The target, UPF0125 protein GCN78_16645 from Pseudomonadota: MAEADIAVQVCYALPDSAFLRSLHVPAGTTIEQAVAQSGLLQAVPGIDLAVNMVGIYGKRKPLDTVLRQHDRVEVYRPLQADPKEARRRRASGKPAKG

The starting antibody Fv: VH: EVQLVQSGAEVKKPGSSVKVSCKASGGEKDNPSVSWVRQAPGQGLEWMGVIATMFGMTNYAQKFQGRVTITADESTSTAYMELSSLRSEDTAVYYCARDDFISSWDFIIYWGQGTLVTVSS VL: NFMLTQPHSVSESPGKTVTISCTRSSGDIDYYYVQWYQQRPGSAPTTVIYESDKRPSGVPDRFSGSIDSSSNSASLTISGLKTEDEADYYCQSYDVTYPQHVFGGGTKLTVL

The two are predicted to dock like this:
């Protein structure tokens, strides 16, 4: 049902490769639905949307966010810093979110 | 922590091309996006385009479509911006700006020192 | 296309507080993050606010950013003004119609 289809993208960057897919999806499609339709979860089985944050053009969004035309959905890697490094960063007062 | 060092100033004739480089050092080796921004004398900042290097994707501002080419060499951590068919109004300082395209909790943009390009006959 | 409108200039005395506005002409200001850049004369820009309200390491806590959805604007507030804060300030957001970064026109801050 493509009345008011929108063009969106889904991406995930790996250390030495990248996933990027362009989709046409119905108006009302959410981030979670677009990720599922993109094939990303099959291509990168380690992604868990309960753990991996998502966003649109760098701003983090809930999975049920309704997409707009030309949105690029980004699935983010977990923080690279181990728990000790993240704790140390917060203790130093640097602007980090953990 | 990330430092961006750009190539030196250039003087160009109308109708020629210029290619400015931007080498990154320090910081994490994430999947960066490198934007190019210019500033004509006495004017504000104007975005030209971006490369998301791991995706092999570029996006150019409409104004520069067809005249700008942005590339990257991952092996040297260097991005390039080439602007063709130069005109006098292309005289500006050209900046590279790098962000971490892959989500971290810190989406901080780092700027290069700028490269003056002067277009005169 | 949308615009980010900033006042052309603002001025204030040392020790006082100034707020620089950045109003988005169309689309929701809160849908994308807003960044703020400081550019001192003769220098490259530096980031003073990212993710709308966060400070990079090394930026004093007297710099703060905020969003007001009702006026569709972002604000940079600088308290305890110092003469070293005299600079041009630019806001930046994202254009949803043609994906690109958009800068405000810039605000020249004069400290007495």

The site includes the target's Y57–K61 and T65–D71 loops, a strand surface bearing C11, A13, A18, L20, R72 and E74, and a helix with K84, R87 and R88. Numbering is sequential along each chain. Binder residues are marked VH or VL, and unmarked residues belong to the target.

All structures are computed rather than measured, and each change in binding reflects how a structure prediction model rates that variant's interface. Every variant is built on the reference, the best design so far. The first reference is the starting Fv, which the model cannot place reliably on the target.

## Variant 1

VH F55I/F107Y and VL Y31R alter aromatic residues in CDR-H2, H3 and L1, none with known contacts. Predicted affinity is lower. The placement stays uncertain, so no contact explains the drop.

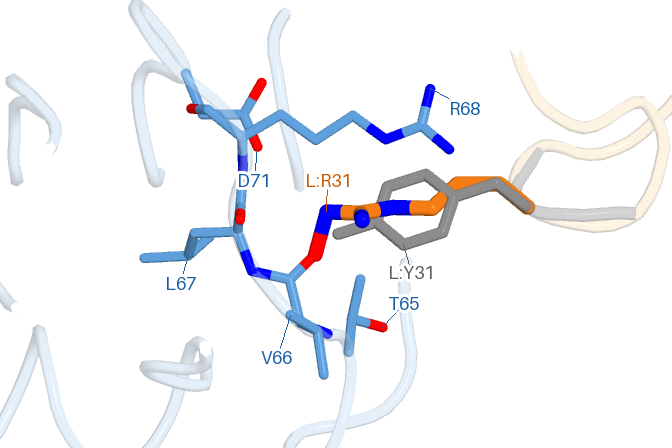
VL Y31R near target T65, V66, L67, R68 and D71, with the old binder laid onto the new pose (old side chain gray, new orange, target blue). These views use one predicted model apiece and draw its polar contacts as dashes; a bond that most other predictions lack is treated as absent in the text.

## Variant 2

VH S104W and VL D28Y/D30Q/Y33K add bulk to CDR-H3 and make CDR-L1 more positive. The calculation disfavors the set. Added positive charge may suit this basic site poorly, but there is no dependable pose to check that against.

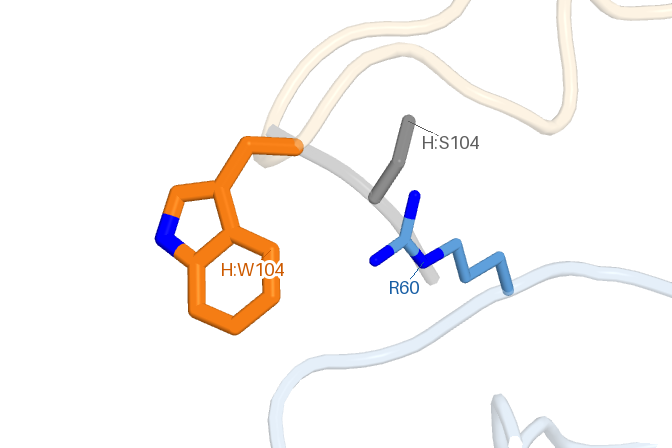
VH S104W near target R60, with the old binder laid onto the new pose.

## Variant 3

VH E28D/D106N and VL D30E/S57T are conservative swaps that together remove one negative charge. The result is a predicted loss, with the binding geometry still unresolved.

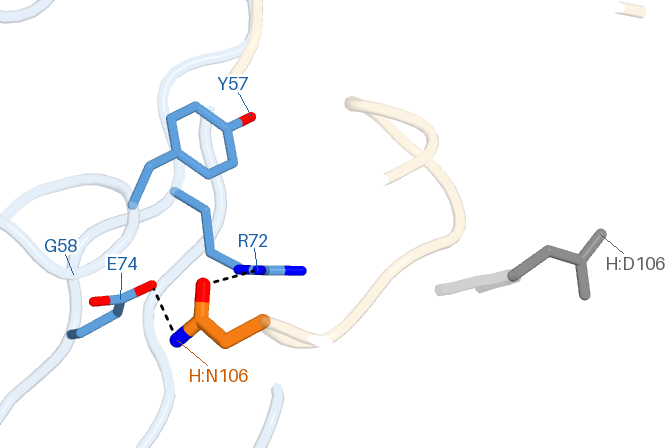
VH D106N near target Y57, G58, R72 and E74, with the old binder laid onto the new pose.

## Variant 4

VH E28R reverses a charge in CDR-H1. Predicted binding is about the same, and no clear pose emerges. The starting Fv remains the reference.

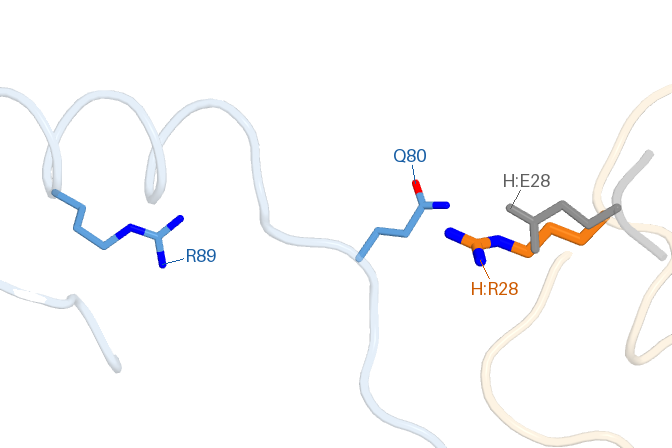
VH E28R with target Q80 and R89.

## Variant 5

VH S103Y and VL Y31K/R55L add a ring to CDR-H3, trade one for lysine in CDR-L1 and remove a charge from CDR-L2. This variant is expected to be a weaker binder, for reasons its uncertain placement leaves open.

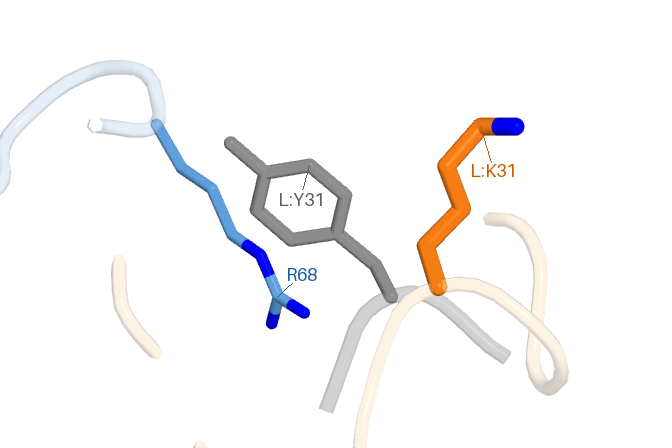
VL Y31K near target R68, with the old binder laid onto the new pose.

## Variant 6

VL Y32K replaces a CDR-L1 ring with a flexible cation. The Fv is predicted to bind more weakly. Either the lost ring or the new charge could be responsible, and the modelled complex is too uncertain to tell.

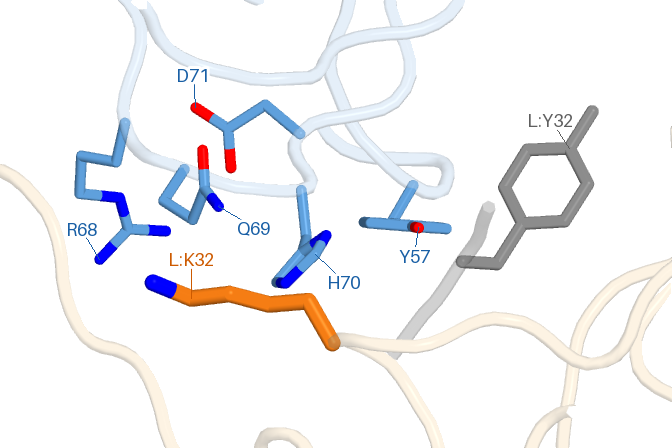
VL Y32K near target Y57 and R68–D71, with the old binder laid onto the new pose.

## Variant 7

VL Y94F removes the hydroxyl from a CDR-L3 tyrosine that has no established partner. It brings a predicted gain and becomes the reference.

The Fv now takes a defined pose, with VL F94 against Y57. A plain phenyl ring probably fits better here because it avoids burying a hydroxyl that needs a hydrogen bond partner.

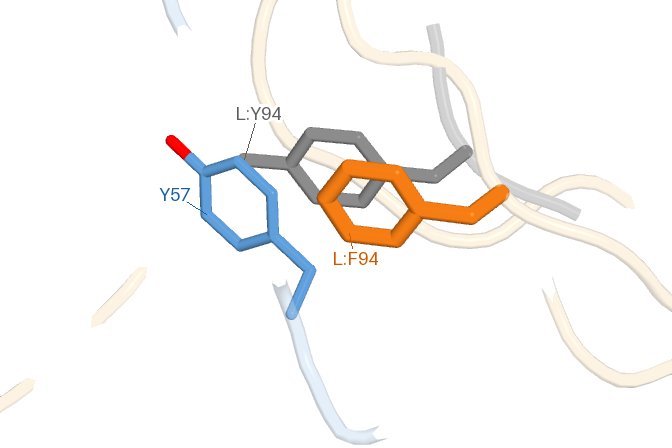
VL Y94F with target Y57.

## Variant 8

The mutations are VH N31G/S104Q/Y110L and VL D30L. In the reference, VH N31 and VH S104 have no persistent contact, VH Y110 grazes G93, and VL D30 makes a backbone hydrogen bond to K59.

Predicted affinity is far lower, and the defined pose is gone. Leucine could still make a backbone bond, so any harm from VL D30L may lie in charge or loop shape. The VH mutations could equally be at fault.

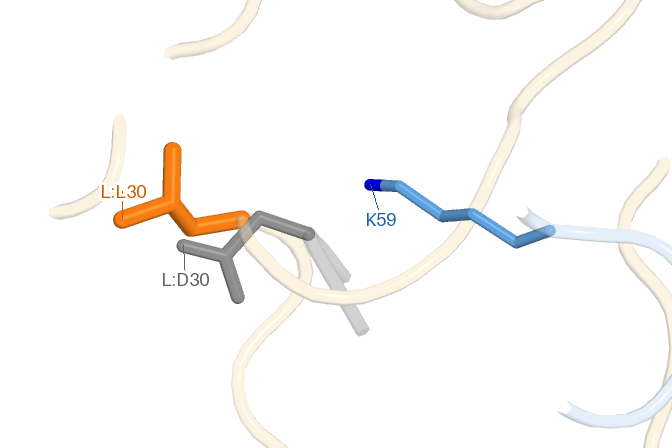
VL D30L near target K59, with the variant laid onto the earlier pose.

## Variant 9

VH F101D/D106L and VL Y33E/V96L come together. VH F101 has no regular partner and VH D106 skims Y57 and G58, while VL Y33 rests on G58 and K59 and VL V96 on H70.

The predicted loss is large. The model can no longer settle on a placement, so the damage cannot be traced to one mutation.

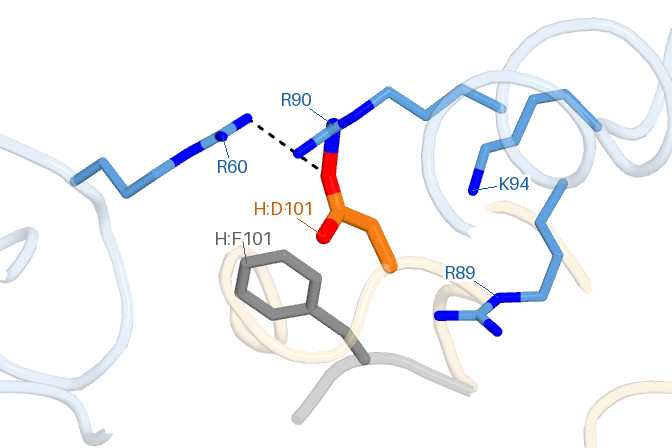
VH F101D with target R60, R89, R90 and K94.

## Variant 10

VH S103L/D106T and VL V96S change both CDR3 loops. VH S103 only brushes E74, VH D106 lightly meets Y57 and G58, and VL V96 lies against H70. The calculation favors the variant, and all three mutations carry forward.

In a shifted pose, VH L103 leans on Y76, and VH T106 sits against Y57 and hydrogen bonds to its backbone. VL S96 also meets Y57 and bonds to D71, while VL T97 gains a backbone hydrogen bond to H70. Closer packing around the two target tyrosines is a plausible cause, though no single mutation can take the credit.

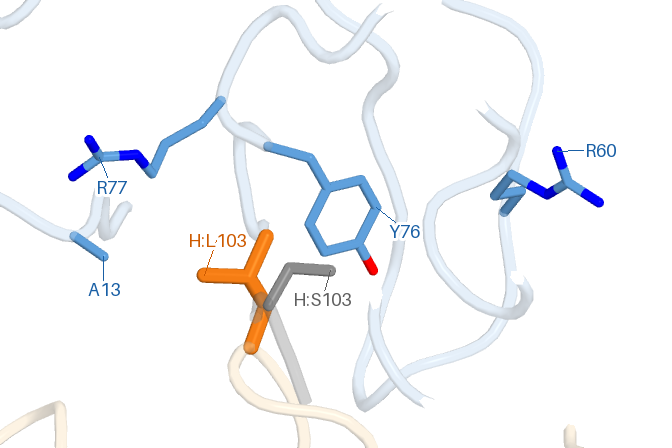
VH S103L with target A13, R60, Y76 and R77.

## Variant 11

Next are VH D100Y/Y110V and VL Y31I. VH D100 lies against R87, and VH Y110 has no lasting contact. VL Y31 nestles among I56, K61, R68 and D71, with a backbone hydrogen bond to K61 and a further hydrogen bond to D71.

The variant is predicted to bind much more weakly and has no reliable pose. Isoleucine lacks both the ring and the hydroxyl of VL Y31, making it a likely contributor, although the VH changes may matter too.

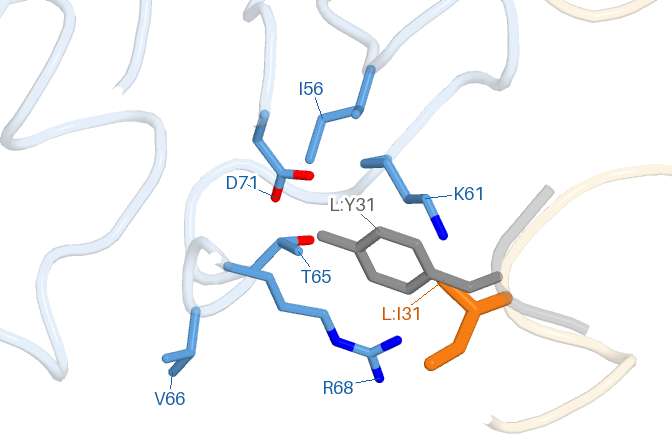
VL Y31I near target I56, K61, T65, V66, R68 and D71, with the variant laid onto the earlier pose.

## Variant 12

VH I102W/Y110F and VL Y31W/E51Y put a new aromatic side chain at each position. Of the old residues, only VL Y31 engages the target steadily, in its niche beside D71. The calculation strongly disfavors the set.

The pose moves. VL W31 keeps the K61 backbone bond and contacts I56, K61, T65 and R68, but loses D71. VH W102 just reaches Q80, and the other two make no stable contact. A large ring alone may not replace tyrosine's bond to D71, though this variant does not isolate that effect.

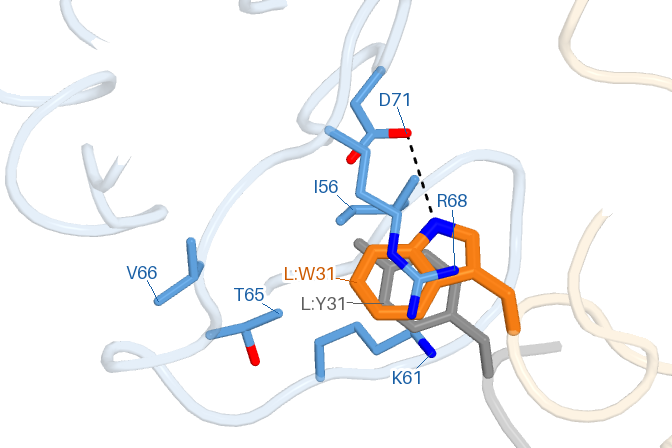
VL Y31W with target I56, K61, T65, V66, R68 and D71.

## Variant 13

VH M57E puts an acid in place of a CDR-H2 methionine that rests on L20. Predicted affinity is higher, and this is the new reference.

VH E57 forms a salt bridge with R72. As the mutation stands alone, the charge pair appears to be worth more than the hydrophobic contact it replaces.

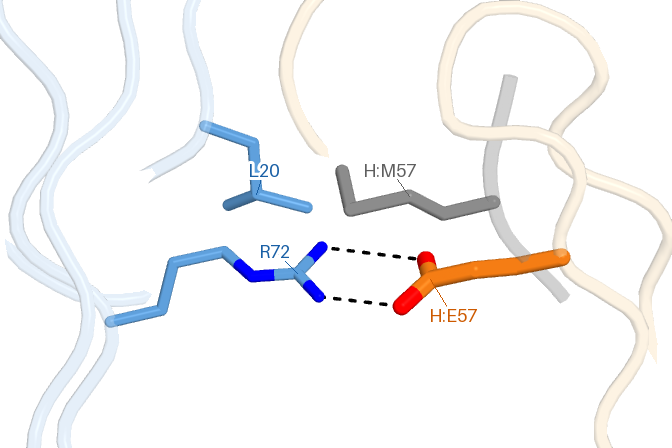
VH M57E with target L20 and R72.

## Variant 14

VH M54L and VL Y33D/T97S replace a methionine touching A18, a tyrosine lying on G58 and K59, and a threonine at the edge of H70. Predicted binding is essentially unchanged, so the reference stays.

VH L54 covers S17 and A18, VL D33 forms a salt bridge with K59, and VL S97 still grazes H70. The new charge pair may simply offset the lost ring packing.

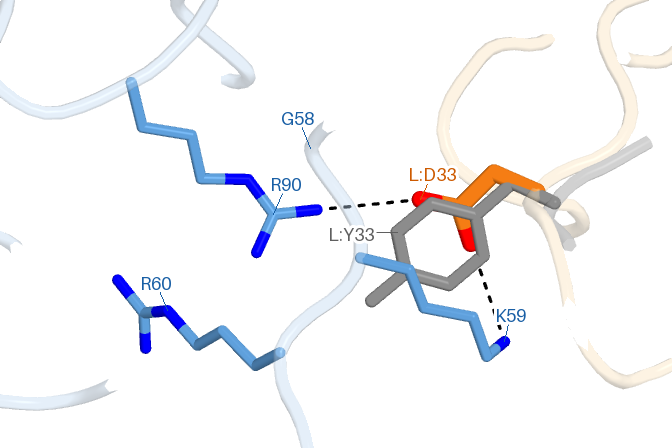
VL Y33D with target G58, K59, R60 and R90.

## Variant 15

This variant combines VH M54L/F101N with VL Y32F. Beforehand, VH M54 contacts A18, VH F101 brushes G58, and VL Y32 lies against Y57. It is expected to be a stronger binder and takes over as the reference.

The pose adjusts, with VH L54 spanning A13, S17 and A18 and VL T97 settling onto H70. VH N101 and VL F32 keep their predecessors' contacts. Better overall seating may explain the gain, since VH M54L brought no net benefit with different partners in variant 14.

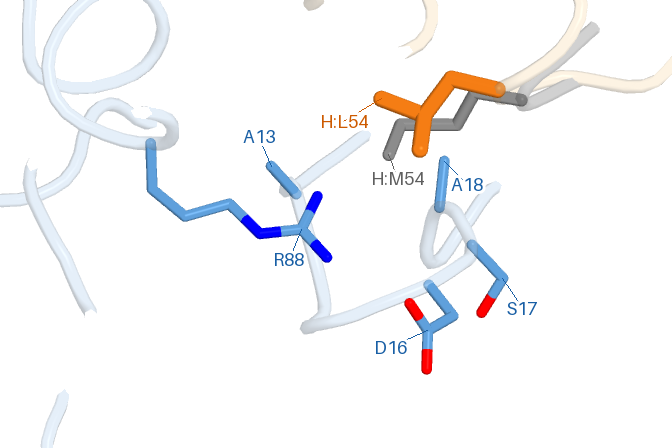
VH M54L with target A13, D16, S17, A18 and R88.

## Variant 16

The mutations are VH N31H/F55L and VL Y33D/S52D. VH F55 covers C11, A18, L20 and R72, VL Y33 rests on G58 and K59, and the other two lack steady partners. A predicted gain follows, and all four are kept.

VL D33 and VL D52 both form salt bridges with K59. VH L55 only skims the old phenylalanine's patch, and VH H31 lightly meets P15, D16 and K84. As the Fv shifts, VH E28 pairs with R87, VH I102 reaches K84, and VH L54 trades A18 for D16. R60 loses its salt bridge to VL E51 but also its unfavorable closeness to VL K54. Better charge matching plausibly outweighs the thinner packing.

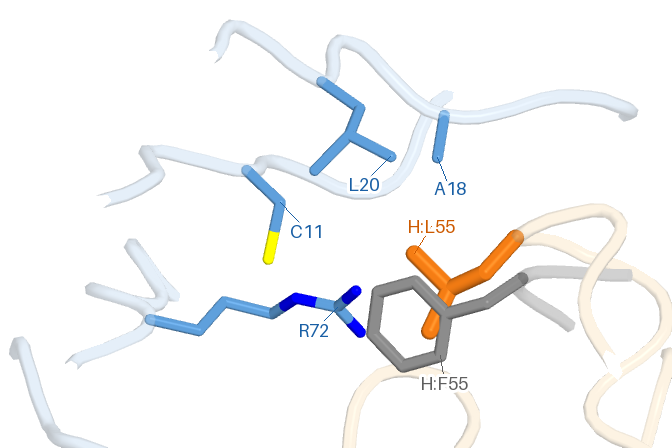
VH F55L with target C11, A18, L20 and R72.

## Variant 17

VH D100L/I102V and VL T97S alter three contacting residues. VH D100 holds K84 through packing, a salt bridge and a backbone hydrogen bond, VH I102 touches A13 and K84, and VL T97 lies on H70. Predicted affinity hardly moves, and the reference is retained.

VH L100 disengages, VH V102 only grazes A13, and VL S97 stays on H70. The shifted pose breaks the bridge from VH E28 to R87 but brings VH S104 onto Y57. Either that contact compensates, or these helix contacts contribute little.

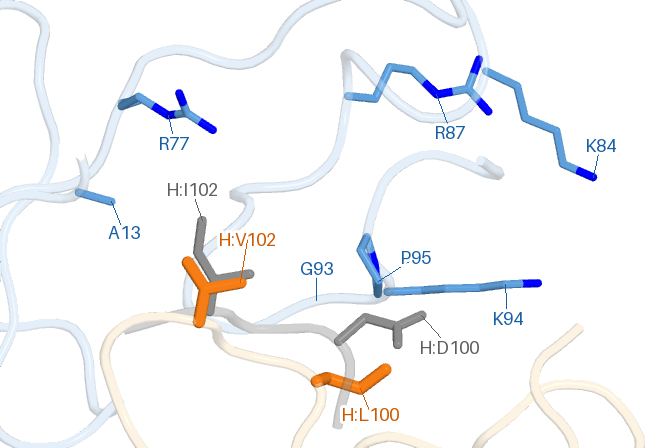
VH D100L/I102V with target A13, R77, K84, R87, G93, K94 and P95.

## Variant 18

VL T97S alone removes a methyl group from the residue lying on H70. The calculation is indifferent, and the mutation is not kept. VL S97 meets H70 only lightly and VH I102 slips off K84, which suggests that neither contact is critical.

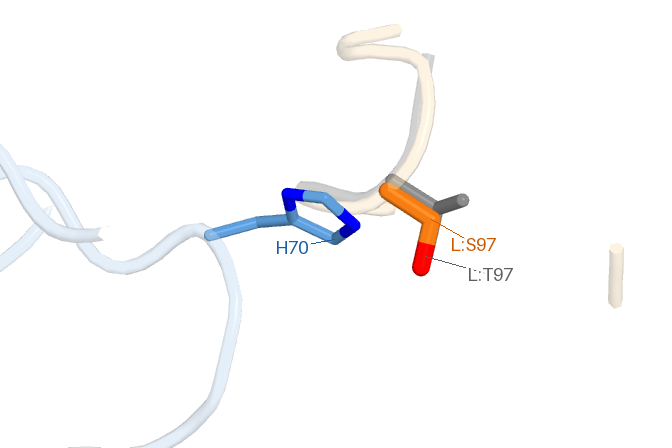
VL T97S with target H70.

## The resulting design

Variant 16 is the best overall: VH: EVQLVQSGAEVKKPGSSVKVSCKASGGEKDHPSVSWVRQAPGQGLEWMGVIATLLGETNYAQKFQGRVTITADESTSTAYMELSSLRSEDTAVYYCARDDNILSWTFIIYWGQGTLVTVSS VL: NFMLTQPHSVSESPGKTVTISCTRSSGDIDYFDVQWYQQRPGSAPTTVIYEDDKRPSGVPDRFSGSIDSSSNSASLTISGLKTEDEADYYCQSFDSTYPQHVFGGGTKLTVL

It carries VH N31H/M54L/F55L/M57E/F101N/S103L/D106T and VL Y32F/Y33D/S52D/Y94F/V96S. Its interface is modelled with confidence, and it is predicted to bind far more tightly than the starting Fv.

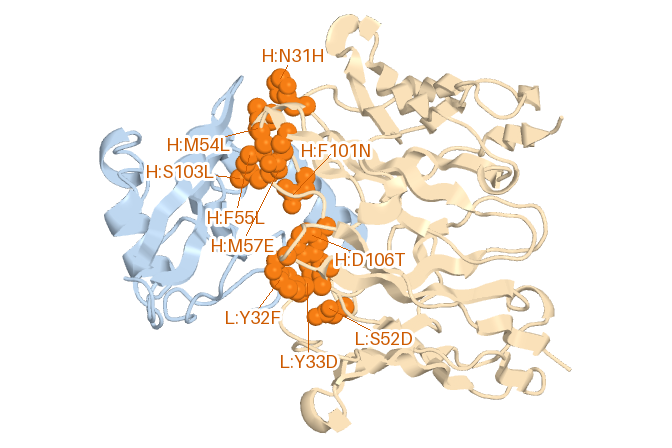
The final complex, with the target pale blue, the binder pale orange and side chains that differ from the start as orange spheres.

## What this target wants

The predictions favor uncharged side chains around Y57: phenyl rings at VL F32 and VL F94, and small hydroxyl residues at VL S96 and VH T106. Among the mutations that put them there, only VL Y94F is tested alone. Aliphatic residues suit the strand surface, where VH L103 lies across C11, Y12, A13, E74 and Y76, and VH L54 meets A13, D16 and S17. Tyrosine appears to suit VL position 31, offering both packing and a hydrogen bond to D71. Every variant replacing it is disfavored, though always alongside other mutations.

Acids are favored opposite the target's basic residues, most clearly VH E57 at R72 and, as part of a larger set, VL D33 and VL D52 at K59. VL D28 also pairs with R68. Along the helix, VH D30 and VH D100 pair with K84, VH E28 with R87 and VL E51 with R88, but the VH D100 and VH E28 bridges can be lost with little net predicted change. VL position 97 accepts threonine or serine.

The calculations argue against adding lysine or arginine at VL positions 31 to 33, which face a basic stretch of the target. They also suggest caution in replacing VL D30, since each combination that does so gives a predicted loss.